This site poses a mixed chemical problem: a binder must cover a patch of leucine and valine while accommodating the arginines, lysine and acidic side chains around it. The target is a DUF86 domain-containing protein from Acidithiobacillus, and the starting design is a 76-residue helical minibinder.

Target sequence: MIRIPSDVLQRLALILVTLEREDTLLQGVTRRLFDDHSRLDDAWLDSILTTPEGIDRLESFGAKFGRMQDTLMGKALPTYLQAVLEPTGSVIDHLNRAEALGIIEQAQDWMEMRALRNRLVHEYLPGPEVMLASLERAHHFIPVLQATYIELQHRATRIPGWKPELMILTGKE

Starting binder sequence: MKKTREELIQAIKETYAELLSKIKAGTLTDDELHDFQDDYAEFSDEISALGLKGDDEAQKALNAYRILLVNYIRNN

The two are predicted to dock like this:
Amino acid sequence: MIRIPSDVLQRLALILVTLEREDTLLQGVTRRLFDDHSRLDDAWLDSILTTPEGIDRLESFGAKFGRMQDTLMGKALPTYLQAVLEPTGSVIDHLNRAEALGIIEQAQDWMEMRALRNRLVHEYLPGPEVMLASLERAHHFIPVLQATYIELQHRATRIPGWKPELMILTGKE
Amino acid sequence: MKKTREELIQAIKETYAELLSKIKAGTLTDDELHDFQDDYAEFSDEISALGLKGDDEAQKALNAYRILLVNYIRNN
């Protein structure tokens, strides 16, 4: 069996610890932004866009949605593929390989998420109809981000040389 | 441009001190935390490129930095 370098596993572990925090933060802001309403409609969007609290929640959601997505696509997938001796390459290459491995359902969904992130993170605000549709679509993807993080976490525990203490470095002193 | 062993170890220690200073001051932003994690990955790659994976001083410096990151992330 080819030995996996410990530096790759240490990097993967740090990324997974980071994703645990990013998931927690994203779930929290998602509840604060979406759970107060039975309908995601023009009135809901207007209530958000006309108050400082609503604008802060929207900006926090966009930032956290983008951050977790960036960590998954830009760090977690390529580092996981490296740890299991798969070739790495472009973002598209990583997504296609993750789909083939069953880590994600469809690479195309992740390209859509990237476009959504760009719209939500930009200070350019499209008209309310486009903004509402973008928020509804981003909300749909929140479970997908979480499921992908959980799947990578489970797969990491099966990598030869993986040790649970990689995730838990309790300082004595 | 390739650092020497001593330059790399010094850079890791300096970046650790900068991170620790921001943590103590309570001024570390999420974007900065992301940047410090990128620096960790780059230092790890540089250690490997210089053939220093078995170097005790380099590994101790990198591991202290990793521990500081993990502890911050889990407690904040």

The binder faces the target mainly with helices 2 and 3. Each trial makes one or more substitutions in the incumbent, the best binder so far, and is judged against it. All structures and outcomes here are computed rather than measured, so read every effect on binding as a prediction.

## Trial 1: position 48

Q: In what direction, if any, would Ser48 to Ala move binding?

A: Predicted binding stays put. Ser48, on helix 2, only grazes target Asp7, and alanine makes no lasting contact, so there seems to be little to lose. The incumbent stays.

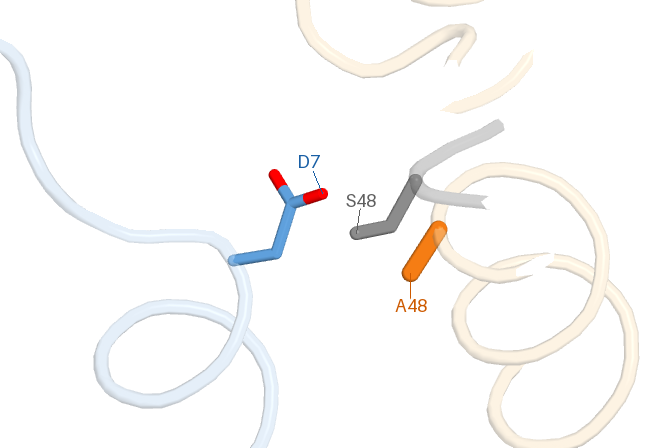
Ser48 to Ala near target Asp7, with the old side chain gray, the new one orange and target residues blue. Dashes in these pictures mark polar contacts in a single prediction; some don't hold up in repeat predictions, and the text doesn't count them.

## Trial 2: position 69

Q: Is Leu69 to Trp bad news for binding?

A: Yes, predicted binding suffers badly. Leu69, on helix 3, rests against target Leu14, whereas the variant cannot be placed reliably on the target. Tryptophan is also hydrophobic, so its bulk is the likely problem. Leucine stays.

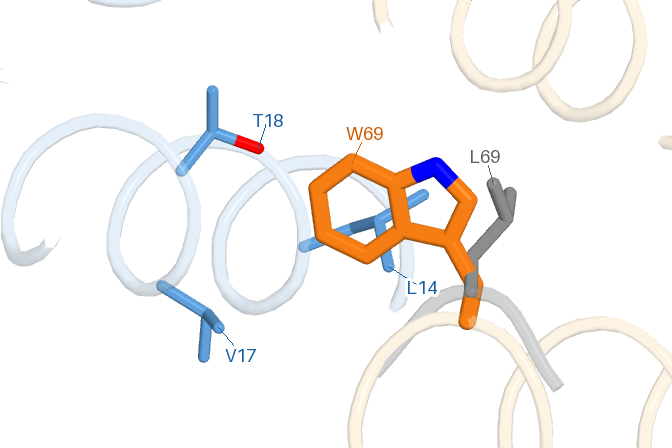
Leu69 to Trp beside target Leu14, Val17 and Thr18.

## Trial 3: position 66

Q: Does Arg66 to Phe weaken binding?

A: No, modelled binding looks unaffected. Arg66, on helix 3, lies against target Gln10 and hydrogen-bonds to the backbone of target Leu166. Phenylalanine loses that bond but touches target Gln10, Leu14 and Leu169, so nonpolar contact may compensate. Elsewhere, binder Ser48 gains a hydrogen bond to target Asp7, and binder His34 stops leaning on target Lys75. The incumbent keeps arginine.

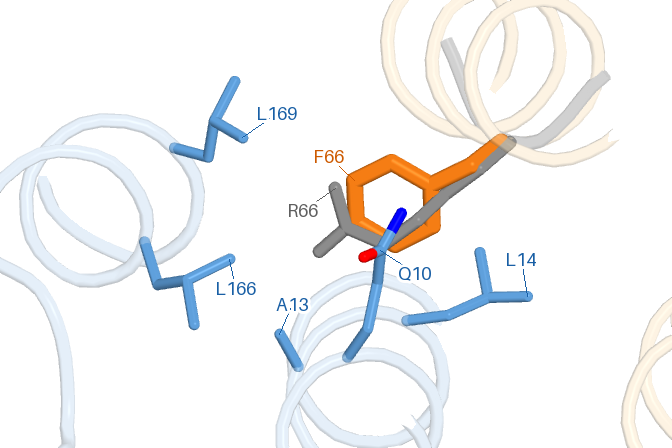
Arg66 to Phe among target Gln10, Leu14, Leu166 and Leu169.

## Trial 4: positions 34 and 63

Q: Do His34 to Thr and Asn63 to Ser together impair binding?

A: No, they improve predicted binding, and both are carried forward. His34, on helix 2, presses against and hydrogen-bonds to target Arg67 and Lys75; threonine keeps only a hydrogen bond to that arginine. Position 63, on helix 3, has no stable target contact before or after, while binder Ser48 gains a hydrogen bond to target Asp7. A small hydroxyl side chain may sit more comfortably beside positive charges, but neither substitution can be credited alone.

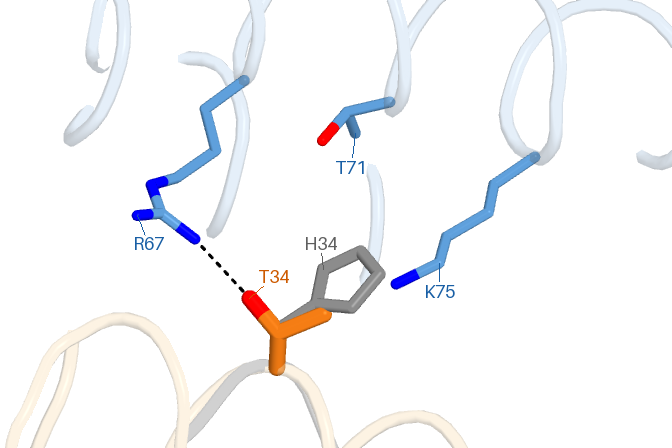
His34 to Thr near target Arg67, Thr71 and Lys75.

## Trial 5: position 37

Q: Should the Gln37 to His variant bind worse than the incumbent?

A: Yes, it is predicted to bind far worse. Gln37, on helix 2, touches and hydrogen-bonds to target Thr18. Histidine instead meets target Leu14 and Ile15, where a rigid, polar ring plausibly fits poorly. The substitution is dropped.

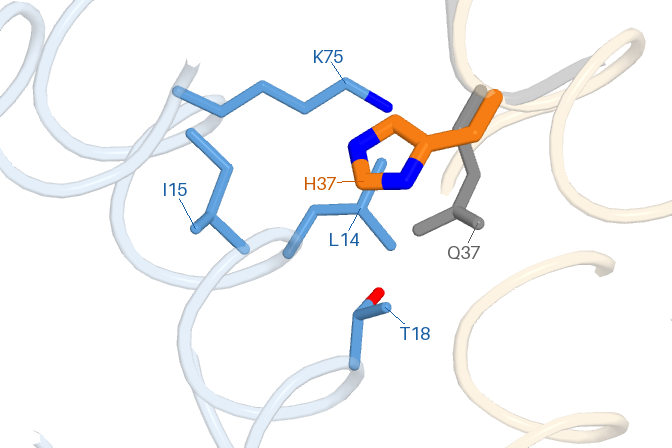
Gln37 to His among target Leu14, Ile15, Thr18 and Lys75.

## Trial 6: position 74

Q: Which way, if any, would Arg74 to His move binding?

A: Downward, by prediction. Both side chains, on helix 3, contact target Val17 and hydrogen-bond to the backbone of target Met167. Histidine, shorter and mostly uncharged, loses the salt bridge to target Glu20, which probably explains the decline. A new hydrogen bond from the backbone of binder Asn76 to target Arg21 does not make up the difference. Arginine stays.

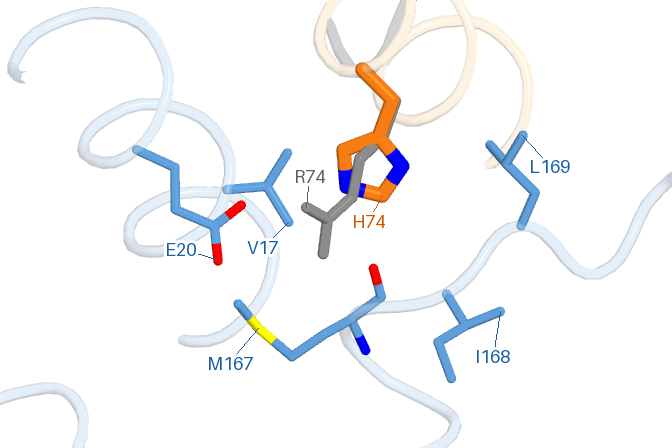
Arg74 to His near target Val17, Glu20 and Met167.

## Trial 7: position 72

Q: Is Tyr72 to Trp bad news for binding?

A: No, good news: predicted binding rises, and Trp72 joins the incumbent. Tyrosine at this helix 3 position has no persistent target contact, but tryptophan lies against target Arg21. Broad aromatic rings pair well with arginine, and the larger ring probably reaches a surface that tyrosine misses.

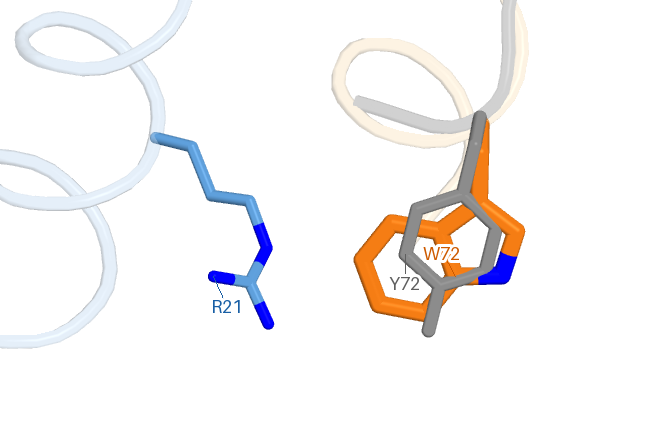
Tyr72 to Trp beside target Arg21.

## Trial 8: positions 53 and 69

Q: Do Lys53 to Leu and Leu69 to Asp weaken binding?

A: Yes, predicted binding falls sharply, and no reliable bound arrangement emerges. In the incumbent, loop residue Lys53 forms a salt bridge with target Asp7, and Leu69 contacts target Leu14. One substitution removes a paired charge and the other puts a charge against a nonpolar patch. Either could be responsible, and neither is kept.

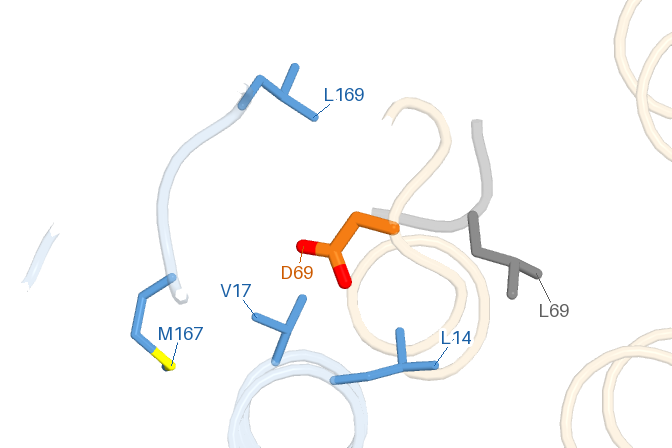
Leu69 to Asp, laid onto the earlier design's pose, near target Leu14, Val17, Met167 and Leu169.

## Trial 9: position 13

Q: Does Lys13 to Arg impair binding?

A: No, computed binding is left intact. This helix 1 position keeps its positive charge and has no lasting contact with the target in either form. The incumbent is unchanged.

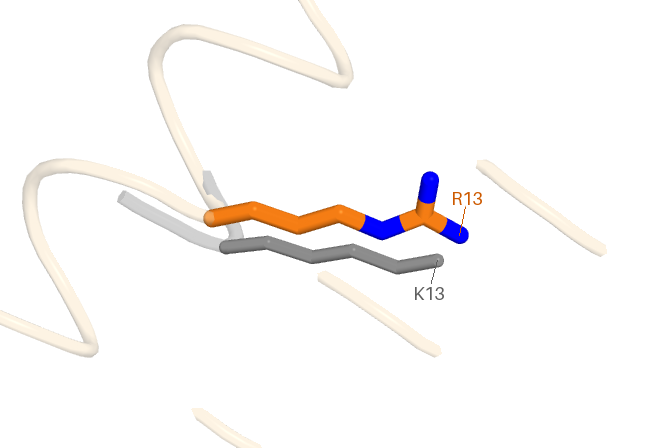
Lys13 to Arg, with no target residue close enough to be drawn.

## Trial 10: position 30

Q: Should the Asp30 to Gly variant bind worse than the incumbent?

A: Yes, it is expected to bind much worse. Asp30, on helix 2, forms a salt bridge with target Arg21 and sits against target Arg67, while glycine merely brushes the latter. Losing a negative charge between two arginines is the likely cost, and glycine may also loosen the helix. Aspartate stays.

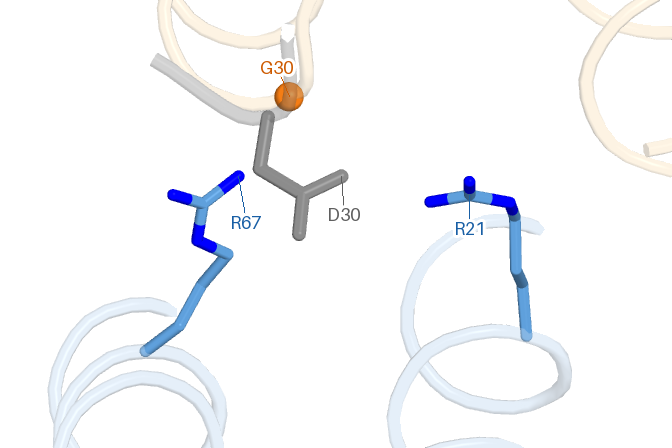
Asp30 to Gly near target Arg21 and Arg67.

## Trial 11: positions 33 and 37

Q: In what direction, if any, would Leu33 to Ile with Gln37 to Arg move binding?

A: Steeply downward in the prediction, with no dependable placement on the target. On helix 2 of the incumbent, Leu33 only skims target Arg21, and Gln37 hydrogen-bonds to target Thr18. A long, positive arginine may be crowded here or repelled by target Lys75, though its effect cannot be separated from the isoleucine's. Both are dropped.

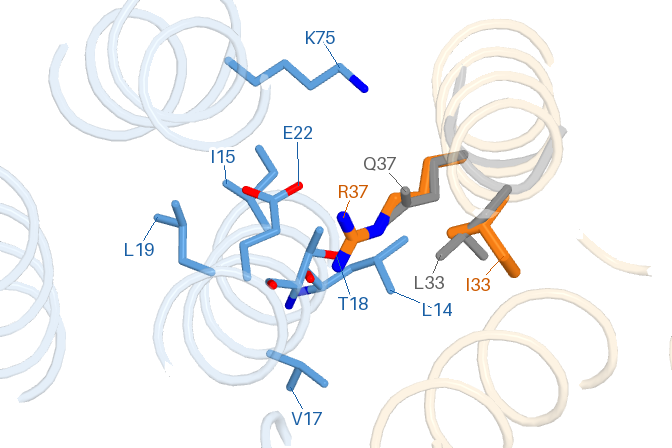
Gln37 to Arg and Leu33 to Ile, laid onto the earlier design's pose, near target Leu14, Thr18, Glu22 and Lys75.

## Trial 12: position 30

Q: Is Asp30 to Tyr bad news for binding?

A: Yes, predicted binding suffers greatly. Tyrosine still touches target Arg67 and adds a hydrogen bond to target Glu22, but the salt bridge to target Arg21 disappears. Binder Asp31 also loses its salt bridge to target Arg67, and binder Arg66 loses its contacts with target Gln10. Since both a tiny and a large neutral replacement fare poorly, the charge probably matters. Aspartate stays.

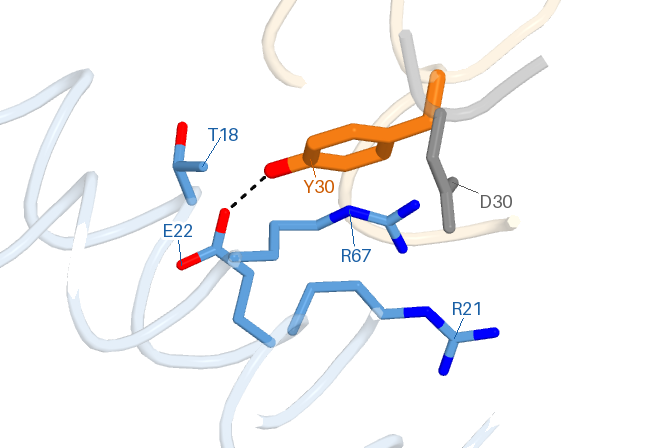
Asp30 to Tyr among target Thr18, Arg21, Glu22 and Arg67.

## Trial 13: positions 48 and 74

Q: Do Ser48 to Asp and Arg74 to Tyr weaken binding?

A: Yes, modelled binding weakens severely, and the variant has no convincing bound position. The incumbent's Ser48 hydrogen-bonds to target Asp7, which an aspartate could repel. Its Arg74 bonds to the backbone of target Met167 and forms a salt bridge with target Glu20 that tyrosine cannot supply. Either change may contribute, and neither is kept.

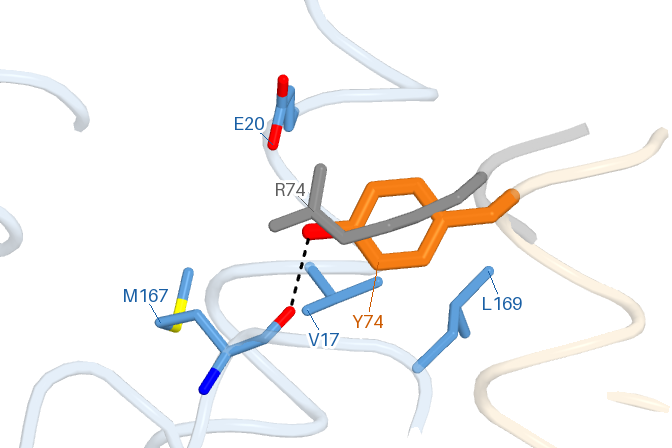
Arg74 to Tyr near target Val17, Glu20, Met167 and Leu169.

## Trial 14: positions 53 and 72

Q: Do Lys53 to Thr and Trp72 to Phe impair binding?

A: Yes, predicted binding is heavily impaired. Threonine loses the salt bridge to target Asp7, and phenylalanine loses the contact with target Arg21, although binder Ser44 newly touches target Arg11. Both losses plausibly matter, but their shares are unknown. The incumbent stands.

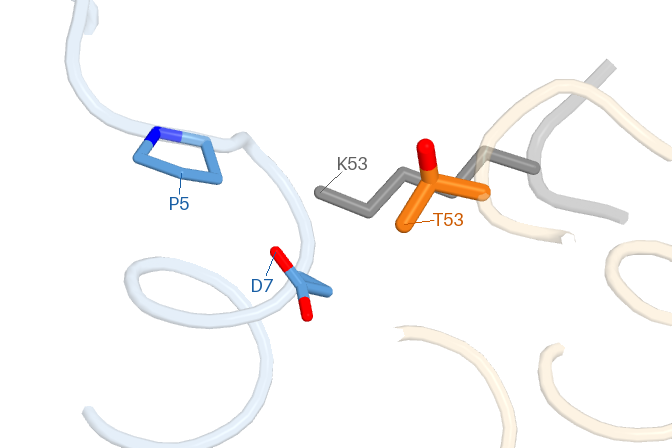
Lys53 to Thr near target Pro5 and Asp7.

## Trial 15: position 73

Q: Should the Ile73 to Gln variant bind worse than the incumbent?

A: No, it is predicted to bind about the same. Ile73, on helix 3, rests on target Val17 and Arg21. Glutamine keeps both contacts and also touches and hydrogen-bonds to target Thr18. That bond may just repay the cost of taking a polar amide out of water. Isoleucine stays.

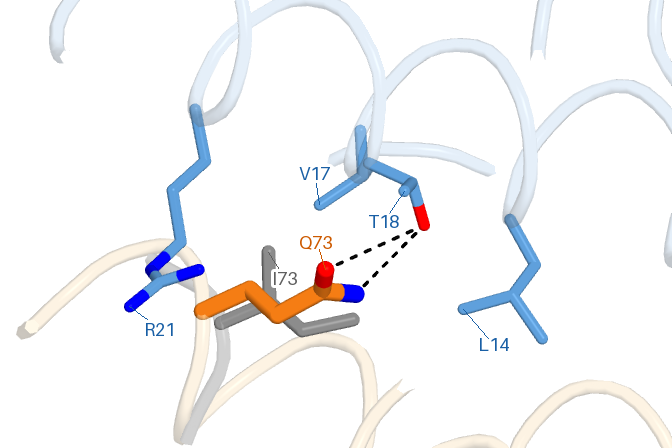
Ile73 to Gln among target Leu14, Val17, Thr18 and Arg21.

## Trial 16: position 37

Q: Which way, if any, would Gln37 to Thr move binding?

A: Upward, by prediction, and Thr37 joins the incumbent. Threonine gives up the hydrogen bond to target Thr18 and only grazes target Thr18 and Lys75, while binder Val70 loses contact with target Leu169. These contacts do not explain the gain. Given the results with histidine and, less cleanly, arginine, this position may simply favor a compact side chain.

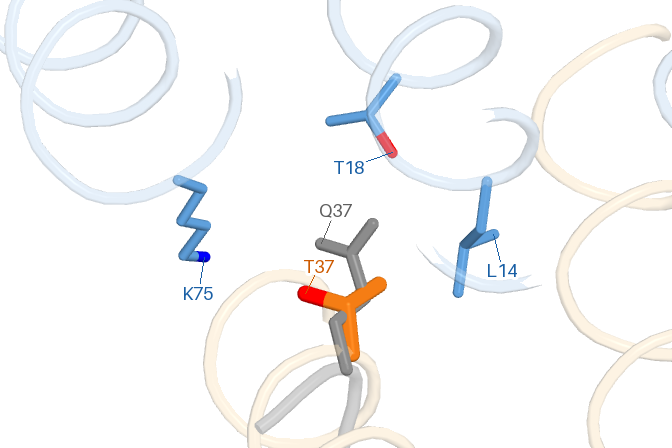
Gln37 to Thr near target Leu14, Thr18 and Lys75.

## Trial 17: position 74

Q: Is Arg74 to Lys bad news for binding?

A: No, the prediction is neutral news. Lysine keeps the contact with target Val17 and the salt bridge to target Glu20, but loses the hydrogen bond to the backbone of target Met167. Histidine makes the opposite trade and fares worse, suggesting that the charge matters more than that bond. The incumbent keeps arginine.

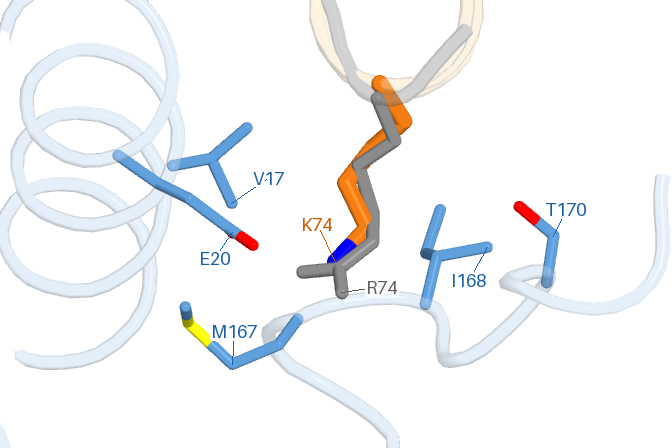
Arg74 to Lys near target Val17, Glu20 and Met167.

## Trial 18: positions 38 and 66

Q: Do Asp38 to Lys and Arg66 to Ala weaken binding?

A: Yes, predicted binding drops steeply, and no trustworthy complex is modelled. The incumbent's Asp38, on helix 2, forms a salt bridge with target Lys75, so lysine would bring like charges together. Its Arg66 lies against target Gln10, hydrogen-bonds to the backbones of target Gln10 and Leu166, and pairs with target Glu173, a reach that alanine lacks. Either substitution could explain the drop, and neither is kept.

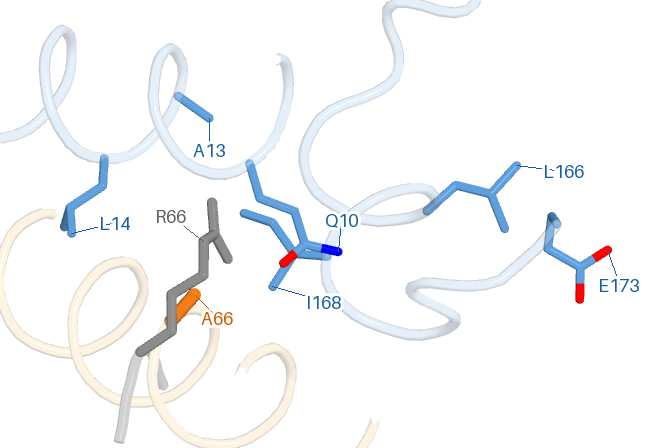
Arg66 to Ala near target Gln10, Leu166 and Glu173.

## The resulting design

The best design overall carries His34 to Thr, Gln37 to Thr, Asn63 to Ser and Tyr72 to Trp. It is predicted to bind far better than the starting design, and its interface is modelled with confidence.

Final binder sequence: MKKTREELIQAIKETYAELLSKIKAGTLTDDELTDFTDDYAEFSDEISALGLKGDDEAQKALSAYRILLVNWIRNN

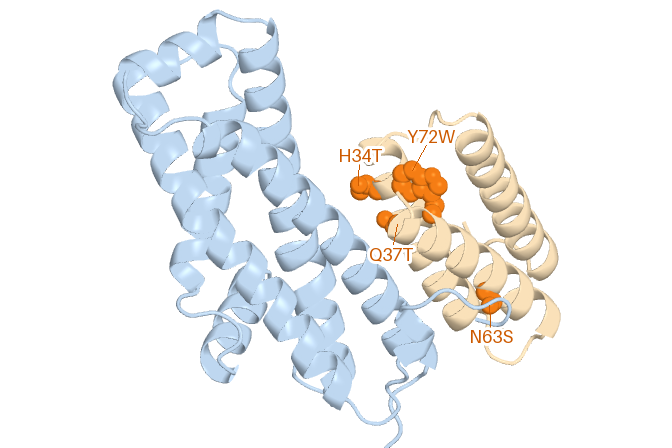
The whole final complex, with the target pale blue, the binder pale orange and the side chains that differ from the start as orange spheres.

## What this target wants

The predictions favor an acidic helix 2 facing the target's positive charges. Binder Asp30 pairs with target Arg21 and Arg67, binder Asp31 with target Arg67, binder Asp38 with target Lys75, and binder Asp45 with target Arg11. The evidence is strongest for Asp30, the only one of these replaced alone. On the same helix, compact threonine is favored at 37, and at 34 when accompanied by binder Ser63.

Opposite the target's acids, the predictions favor positive side chains: arginine or lysine at binder position 74 for target Glu20, and probably lysine at 53 for target Asp7. Helix 3 also supplies close packing, with leucine at 69 against target Leu14 and tryptophan at 72 against target Arg21. There is some freedom where contact is preserved, since binder position 66 accepts arginine or phenylalanine, and 73 accepts isoleucine or glutamine.

In the binder, the predictions disfavor losing the acid at 30, losing the positive charge at 74, histidine at 37 and tryptophan at 69. Paired substitutions also warn, less directly, against arginine at 37, an acid at 69, and like charges facing the target's at 38 or 48.